The starting design is a 72-residue helical minibinder that lays its second and third helices across strands and loops of a WYL domain-containing protein, reaching a helical patch as well.

Target: MSQATTHKRQAPSKSKRHQTPRQKLSLAMHDPDRWVCHITYQDRTGKRTTRLISPIRWAAKQRNLLALCISRGGPRQFTITGIESVELVKASDVLMGDSSVEEMGVTRHA

Starting binder: SNLSPDQAISLLKSLIAYAKGQPPKVKQKIKKGIRKNWIAFVKAMAAMDEKQEKEFMRLWDELMRILNEGNQ

The two are predicted to dock like this:
Amino acid sequence: MSQATTHKRQAPSKSKRHQTPRQKLSLAMHDPDRWVCHITYQDRTGKRTTRLISPIRWAAKQRNLLALCISRGGPRQFTITGIESVELVKASDVLMGDSSVEEMGVTRHA
Amino acid sequence: SNLSPDQAISLLKSLIAYAKGQPPKVKQKIKKGIRKNWIAFVKAMAAMDEKQEKEFMRLWDELMRILNEGNQ
């Protein structure tokens, strides 16, 4: 029954949801057919928004992220320091139907 | 479908020309078409050089401005 042979060590496998925000952005950047990112973003005026984005590349010596923003419908650079949270979302869930984008992109209060 | 950088830029130019003056229902159909081709645009942008990227971003902003005029 037990399994615990104490060998432990490696985190059992980093699921995409337990990776750092930068790792999640990079994963979606390299696999845009599968992943988009839902981010909480604070802009220069202090306003927080949630955005669904497809990351494209790092810019400005990796201080910025170039992405195509689904929720605002366009390419945009986001400052990395303004990205407060990142969640991976299956691209098929947000690109196959119009009705789920607004709700699926909204992070609840935890 | 796959789009080269130049094809993506040409597509935006064509959409800008078509969308101008169209009623809101046609503009909404154009928005849906952009979403259906989303991955192709992402991949095309990833393959763009700096000049193509600036032009694509300029055209995208122009198209969105047209599509959002008189939005209901």
């Amino acid at each position: 029954m037990s399994q615990a042979t104490t060998h432990k060590r490696q985190a059992p496998s980093k699921s995409k949801r337990h990776q750092t925000p930068r790792q999640k952005l990079s994963l979606a950047m390299h696999d845009p057919d599968r992943w988009v990112c839902h981010i909480t973003y604070q802009d220069r005026t202090g306003k927080r928004t949630t955005r669904l984005i497809s990351p494209i590349r790092w810019a400005a010596k990796q201080r910025n992220l170039l992405a195509l923003c689904i929720s605002r419908g366009g390419p945009r650079q986001f400052t990395i320091t303004g990205i407060e949270s990142v969640e991976l979302v299956k691209a098929s869930d947000v690109l196959m139907g119009d009705s789920s984008v607004e709700e699926m992109g909204v992070t609840r209060h935890a | 479908s796959n789009l080269s950088p130049d094809q993506a830029i040409s597509l935006l130019k064509s959409l800008i020309a078509y969308a101008k003056g169209q009623p809101p229902k046609v503009k909404q159909k154009i928005k849906k078409g952009i979403r259906k081709n989303w991955i192709a645009f992402v991949k095309a942008m990833a393959a763009m050089d700096e000049k193509q990227e600036k032009e694509f971003m300029r055209l995208w902003d122009e198209l969105m401005r047209i599509l959002n005029e008189g939005n209901q």

On helix 2, W38 hydrogen-bonds to target S54 and nestles against target L68, C69, I70 and L95, with binder R35, I39, V42 and M45 packing alongside. On helix 3, M57 and W60 rest on target P75. Salt bridges join binder K43 to target D33 and binder E53 to target R57. However plausible, all structures and binding effects here are computed rather than measured. Every change below is in the binder.

The first mutant, E50→P, D61→N and E69→A, is predicted to enhance affinity over the start and becomes the running best. Of these helix 3 positions, only N61 reaches the target, grazing its G74 and P75 as the pose shifts. Removing negative charge may help, but the contacts offer no clear explanation.

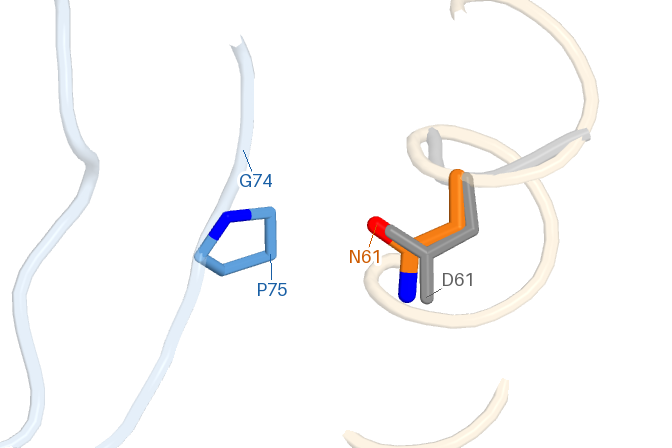
D61→N near target G74 and P75, with the old side chain gray, the new one orange and target residues blue. Here and below, any dashes link polar atoms that lie close in one sampled model; the text follows the consensus of the predictions, so the two can differ.

With V42→M and M57→A in place, the modelled target is engaged far worse than by the running best. M42 meets the same target P32, S54 and I56 as valine, while A57 keeps target P75 but loses target L66. Crowding at 42, a gap at 57, or both could be responsible.

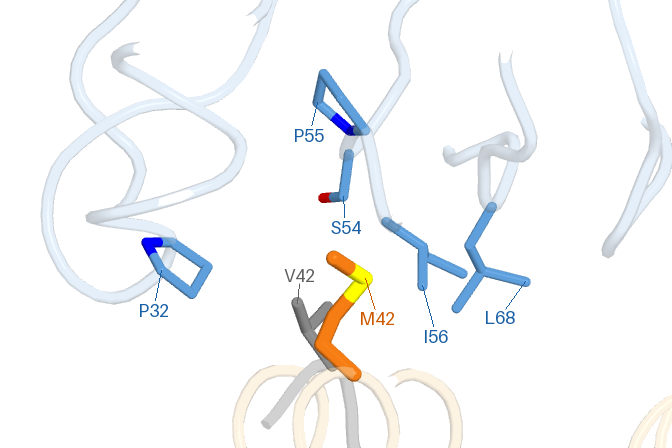
V42→M among target P32, S54, I56 and L68.

The K36→A, E53→N mutant is expected to associate less readily than the running best. K36 only brushes target S100, so alanine gives up little contact. Neutral N53 loses the salt bridge to target R57 and hardly reaches target L66, which looks like the likelier cost.

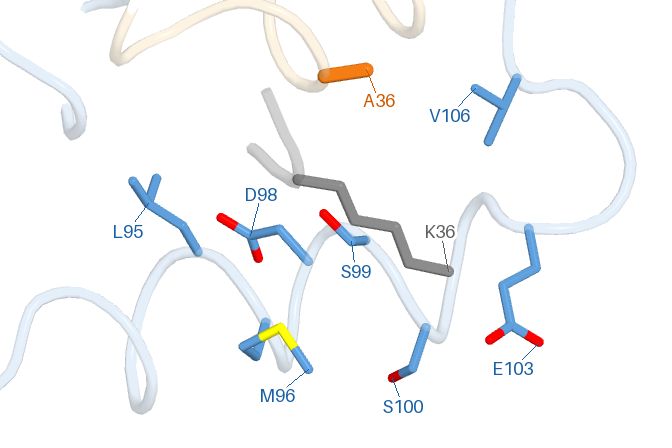
K36→A near target L95, D98 and S100.

For R35→T with K36→L, the predicted verdict is an impaired binder. R35 hydrogen-bonds to the backbone of target V94 and leans on target L95, whereas the short threonine only skims that leucine. L36 has no lasting contact, so lost reach at 35 is a reasonable suspect.

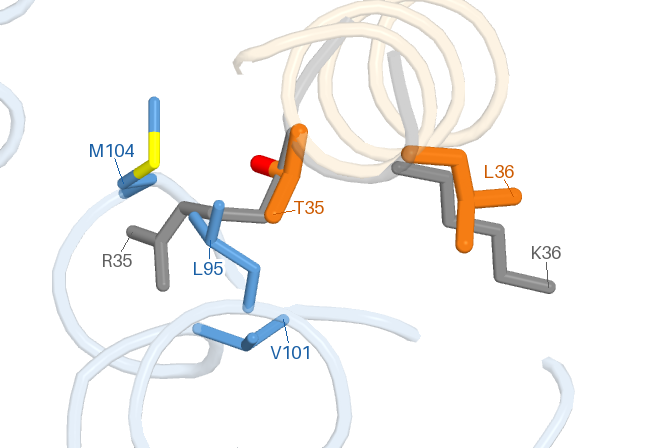
R35→T and K36→L near target L95, V101 and M104.

The model estimates that K29→D, I34→F and I39→H together greatly diminish binding. Positions 29 and 34 stay off the interface. H39 remains on target D33 and gains a hydrogen bond to the backbone of target P32, but both it and binder R35 lose target L95. A polar bond may be poor compensation for uncovering a greasy side chain.

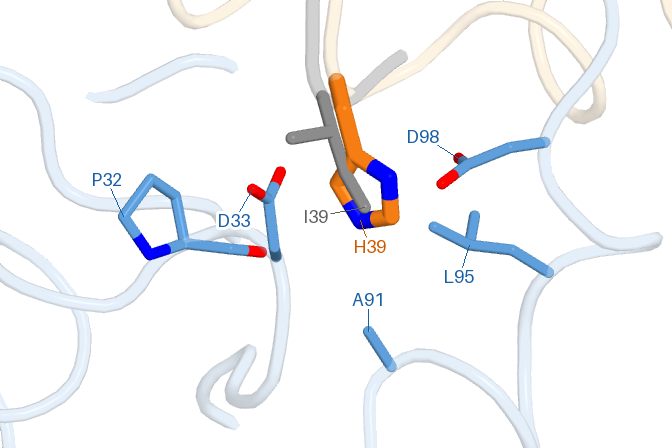
I39→H beside target P32, D33 and L95.

Combining K43→R, E53→D and W60→F is predicted to reduce affinity compared with the running best. Both salt bridges survive in a shifted pose, but R43 loses packing against target P32, and D53 against target L66. F60 keeps tryptophan's contacts and adds target G73. The original charged residues may matter for their carbon chains as well as their charges.

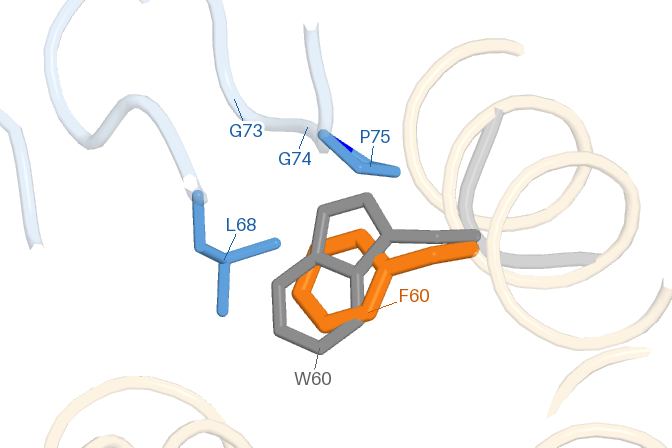
W60→F against target L68, G73, G74 and P75.

With I34→L and E53→Y in place, predicted engagement of the target is far worse than for the running best. Position 34 still makes no steady contact. Y53 lies on target L66 but cannot form a salt bridge with target R57, and binder M45 and M57 both leave that leucine. The damage seems to spread beyond the lost charge pair.

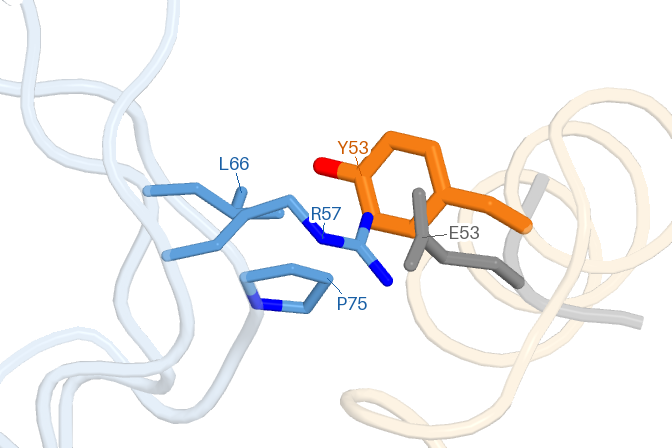
E53→Y beside target R57, L66 and P75.

The Y18→H, V42→I mutant is expected to associate much less readily than the running best. From helix 1, H18 newly reaches target V106 and hydrogen-bonds to the backbone of target G105. I42 keeps valine's partners and adds target L68. These gains don't explain the result, and they show that extra contacts need not improve a design.

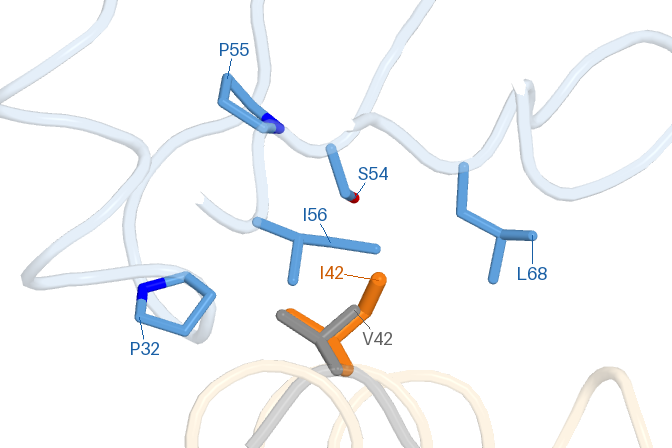
V42→I among target P32, S54, I56 and L68.

For Q28→E with M64→E, the computed verdict is an improved binder, and both changes carry forward. Position 28 has no steady target contact either way. E64 lies against target G73 as methionine does and adds a hydrogen bond to its backbone. An acid plausibly suits this loop, which also carries target R72, though the two changes are not tested separately.

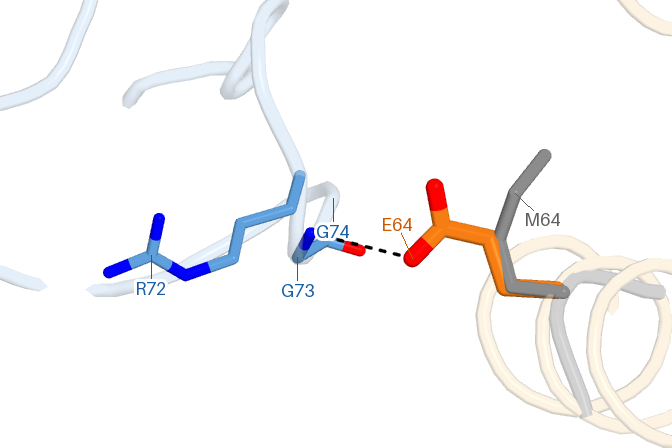
M64→E beside target R72, G73 and G74.

By the model's estimate, K43→N, E53→W and N61→I sharply diminish binding. N43 lets go of target P32 and D33, and I61 loses asparagine's faint contacts. W53 settles on target I56 and L66 without the bridge to target R57. Added hydrophobic bulk apparently fails to replace the salt bridges.

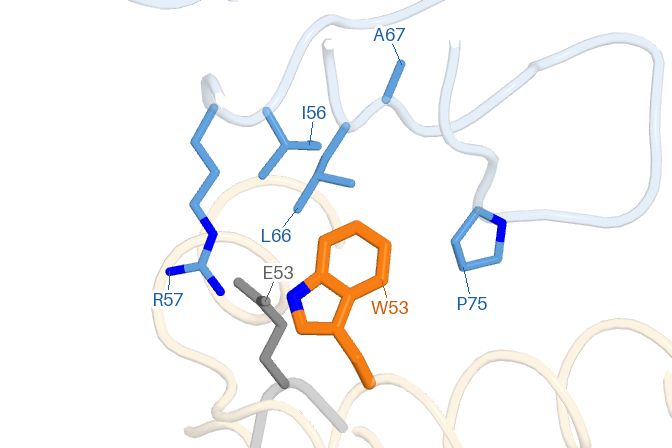
E53→W near target I56, R57 and L66.

The set W38→Y, I39→Y and W60→L is predicted to reduce affinity severely against the running best. No reliable pose emerges, so the new contacts are unknown. The original residues cover target L68, I70, P75 and L95 between them, and reshaping all three probably disrupts the hydrophobic centre of the interface.

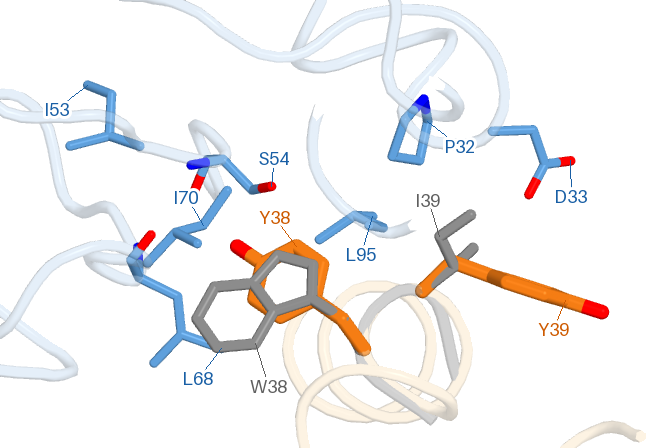
W38→Y and I39→Y, overlaid on the earlier pose, near target D33, S54, L68 and L95.

With I39→Q, K43→R and M45→V in place, the target is engaged far worse in the model than by the running best. Q39 and R43 both stay with target D33 but lose target L95 and P32 respectively. V45 keeps target I56 but falls short of target L66 and P75. Each change sheds nonpolar packing, and binder E64 also loses its hydrogen bond, so the cost may be cumulative.

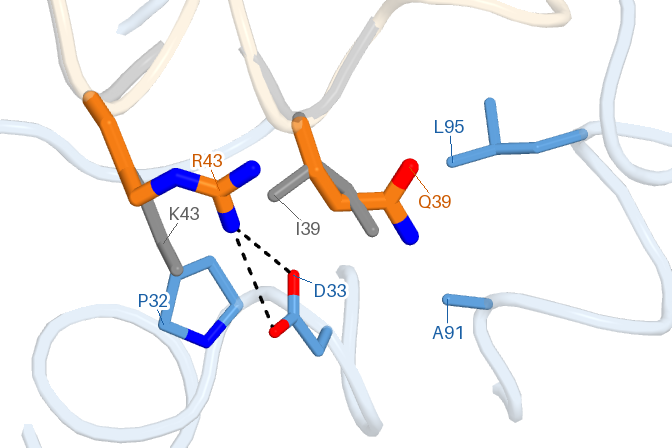
I39→Q and K43→R near target P32, D33 and L95.

The R35→M, N61→L, E64→I mutant is expected to associate about as readily as the running best, which stays in place. M35 only grazes target I70 and L95, L61 skims target P75, and I64 rests on target G73. The hydrogen bonds from 35 and 64 disappear, perhaps offset as binder W60 bonds to the backbone of target G73 and binder V42 gains target L68.

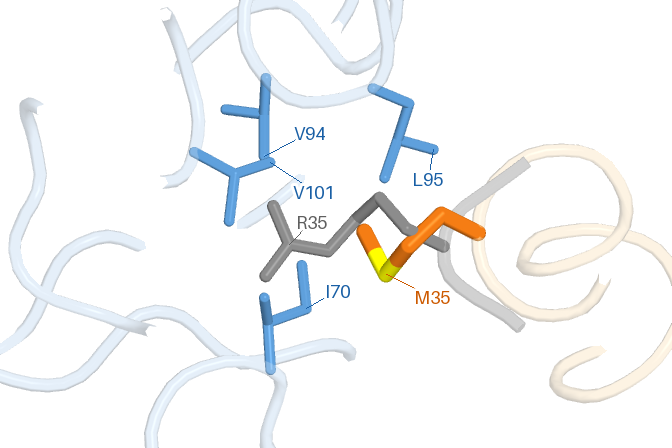
R35→M near target I70, V94 and L95.

For E53→M, M57→R and E64→M, the predicted verdict is a badly impaired binder. In a shifted pose, M53 keeps target L66 but loses the salt bridge, and M64 leaves target G73. The binder's new arginine holds target P75 but not target L66. Removing an acid while adding a positive charge is probably unfavorable so near the target's own R57.

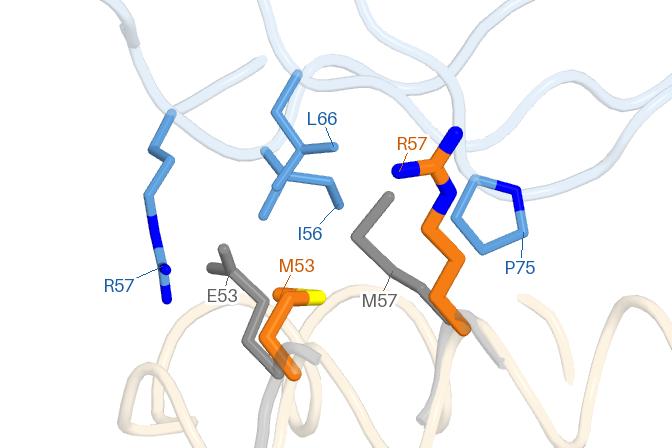
E53→M and M57→R near target I56, R57, L66 and P75.

The model estimates that G33→F with W60→F boosts binding, making this the running best. The pose shifts, and F60 adds target G73 and G74 to tryptophan's partners, target L68 and P75. Binder V42 gains target L68, while binder M45 leaves target P75 and binder E64 leaves target G73. F33 makes no steady contact, though replacing glycine may stabilize helix 2. Since W60→F also appears in an earlier losing mutant, the ring cannot simply take the credit.

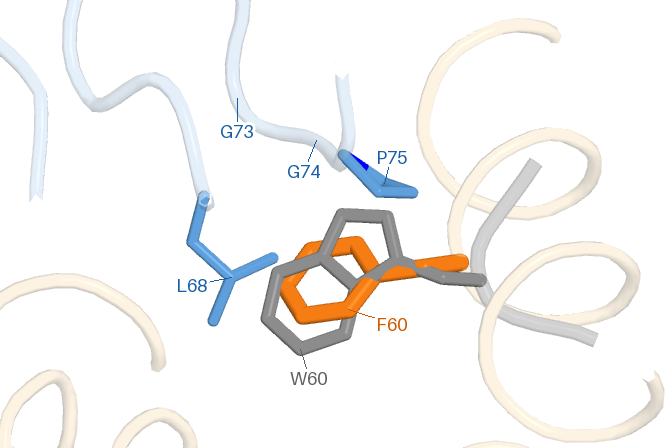
W60→F beside target L68, G73, G74 and P75.

Together, R35→H, K43→E and E53→M are predicted to reduce affinity drastically compared with the running best. There is no trustworthy pose to inspect. In the old arrangement, E43 would face the like charge of target D33, M53 could not pair with target R57, and H35 might fall short of target V94.

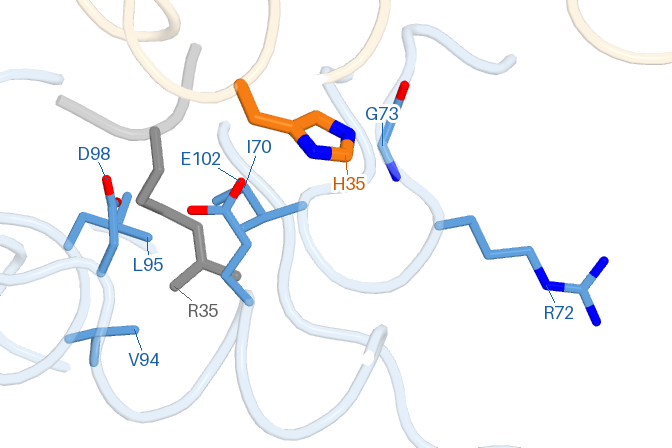
R35→H with target I70, V94 and L95.

With K36→G and M57→I in place, the modelled target is engaged about as well as by the running best, and neither change is kept. Position 36 has no steady contact before or after. I57 preserves methionine's packing against target L66 and P75, suggesting that another sizeable hydrophobe can do this job.

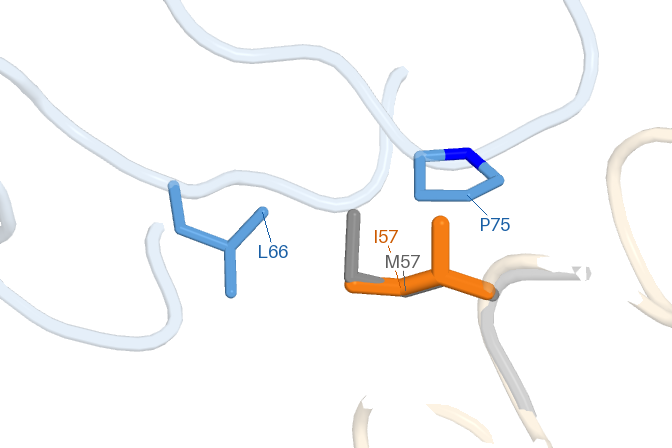
M57→I against target L66 and P75.

The R35→S, V42→F mutant is expected to associate far less readily than the running best. Its placement is too uncertain to read contacts from. Valine fits among target P32, S54, I56 and L68, where a phenyl ring may be too big, and serine probably cannot reproduce arginine's bond to target V94.

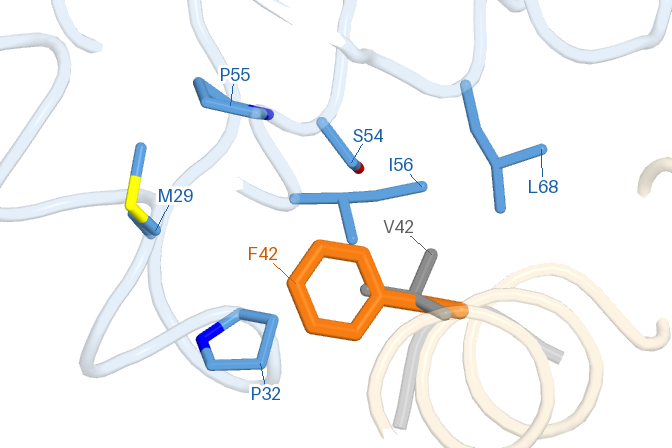
V42→F with target P32, S54, I56 and L68.

The best design overall carries Q28→E, G33→F, E50→P, W60→F, D61→N, M64→E and E69→A. It is predicted to bind far better than the start, with a confidently modelled interface in which N61 rests on target P75 and E64 forms a salt bridge with target R72.

Final binder: SNLSPDQAISLLKSLIAYAKGQPPKVKEKIKKFIRKNWIAFVKAMAAMDPKQEKEFMRLFNELERILNAGNQ

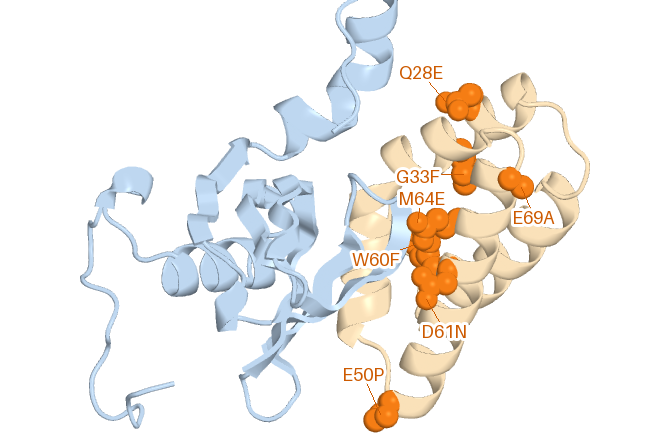
The final complex, with the target pale blue, the binder pale orange and side chains that differ from the start as orange spheres.

For this target, the predictions favor a closely fitted hydrophobic centre flanked by matching charges, although grouped changes make each position's role an inference. On binder helix 2, that means W38 on target S54, L68 and I70, an aliphatic I39 on target L95, a small V42, and a long M45 reaching target I56 and L66. On helix 3, they favor methionine or isoleucine at 57 to span target L66 and P75, and an aromatic ring at 60 against target L68 and the G73 to P75 stretch.

Around that centre, the favored charges are lysine at 43 for target D33 and glutamate at 53 for target R57. Every mutant that alters either is predicted to bind worse, even when the charge is conserved. Arginine at 35 and glutamate at 64 fit well but appear more negotiable. The predictions argue against extra bulk at 42, polar residues at 39, short side chains at 45 or 57, and giving up the salt bridges at 43 and 53 for more hydrophobic surface.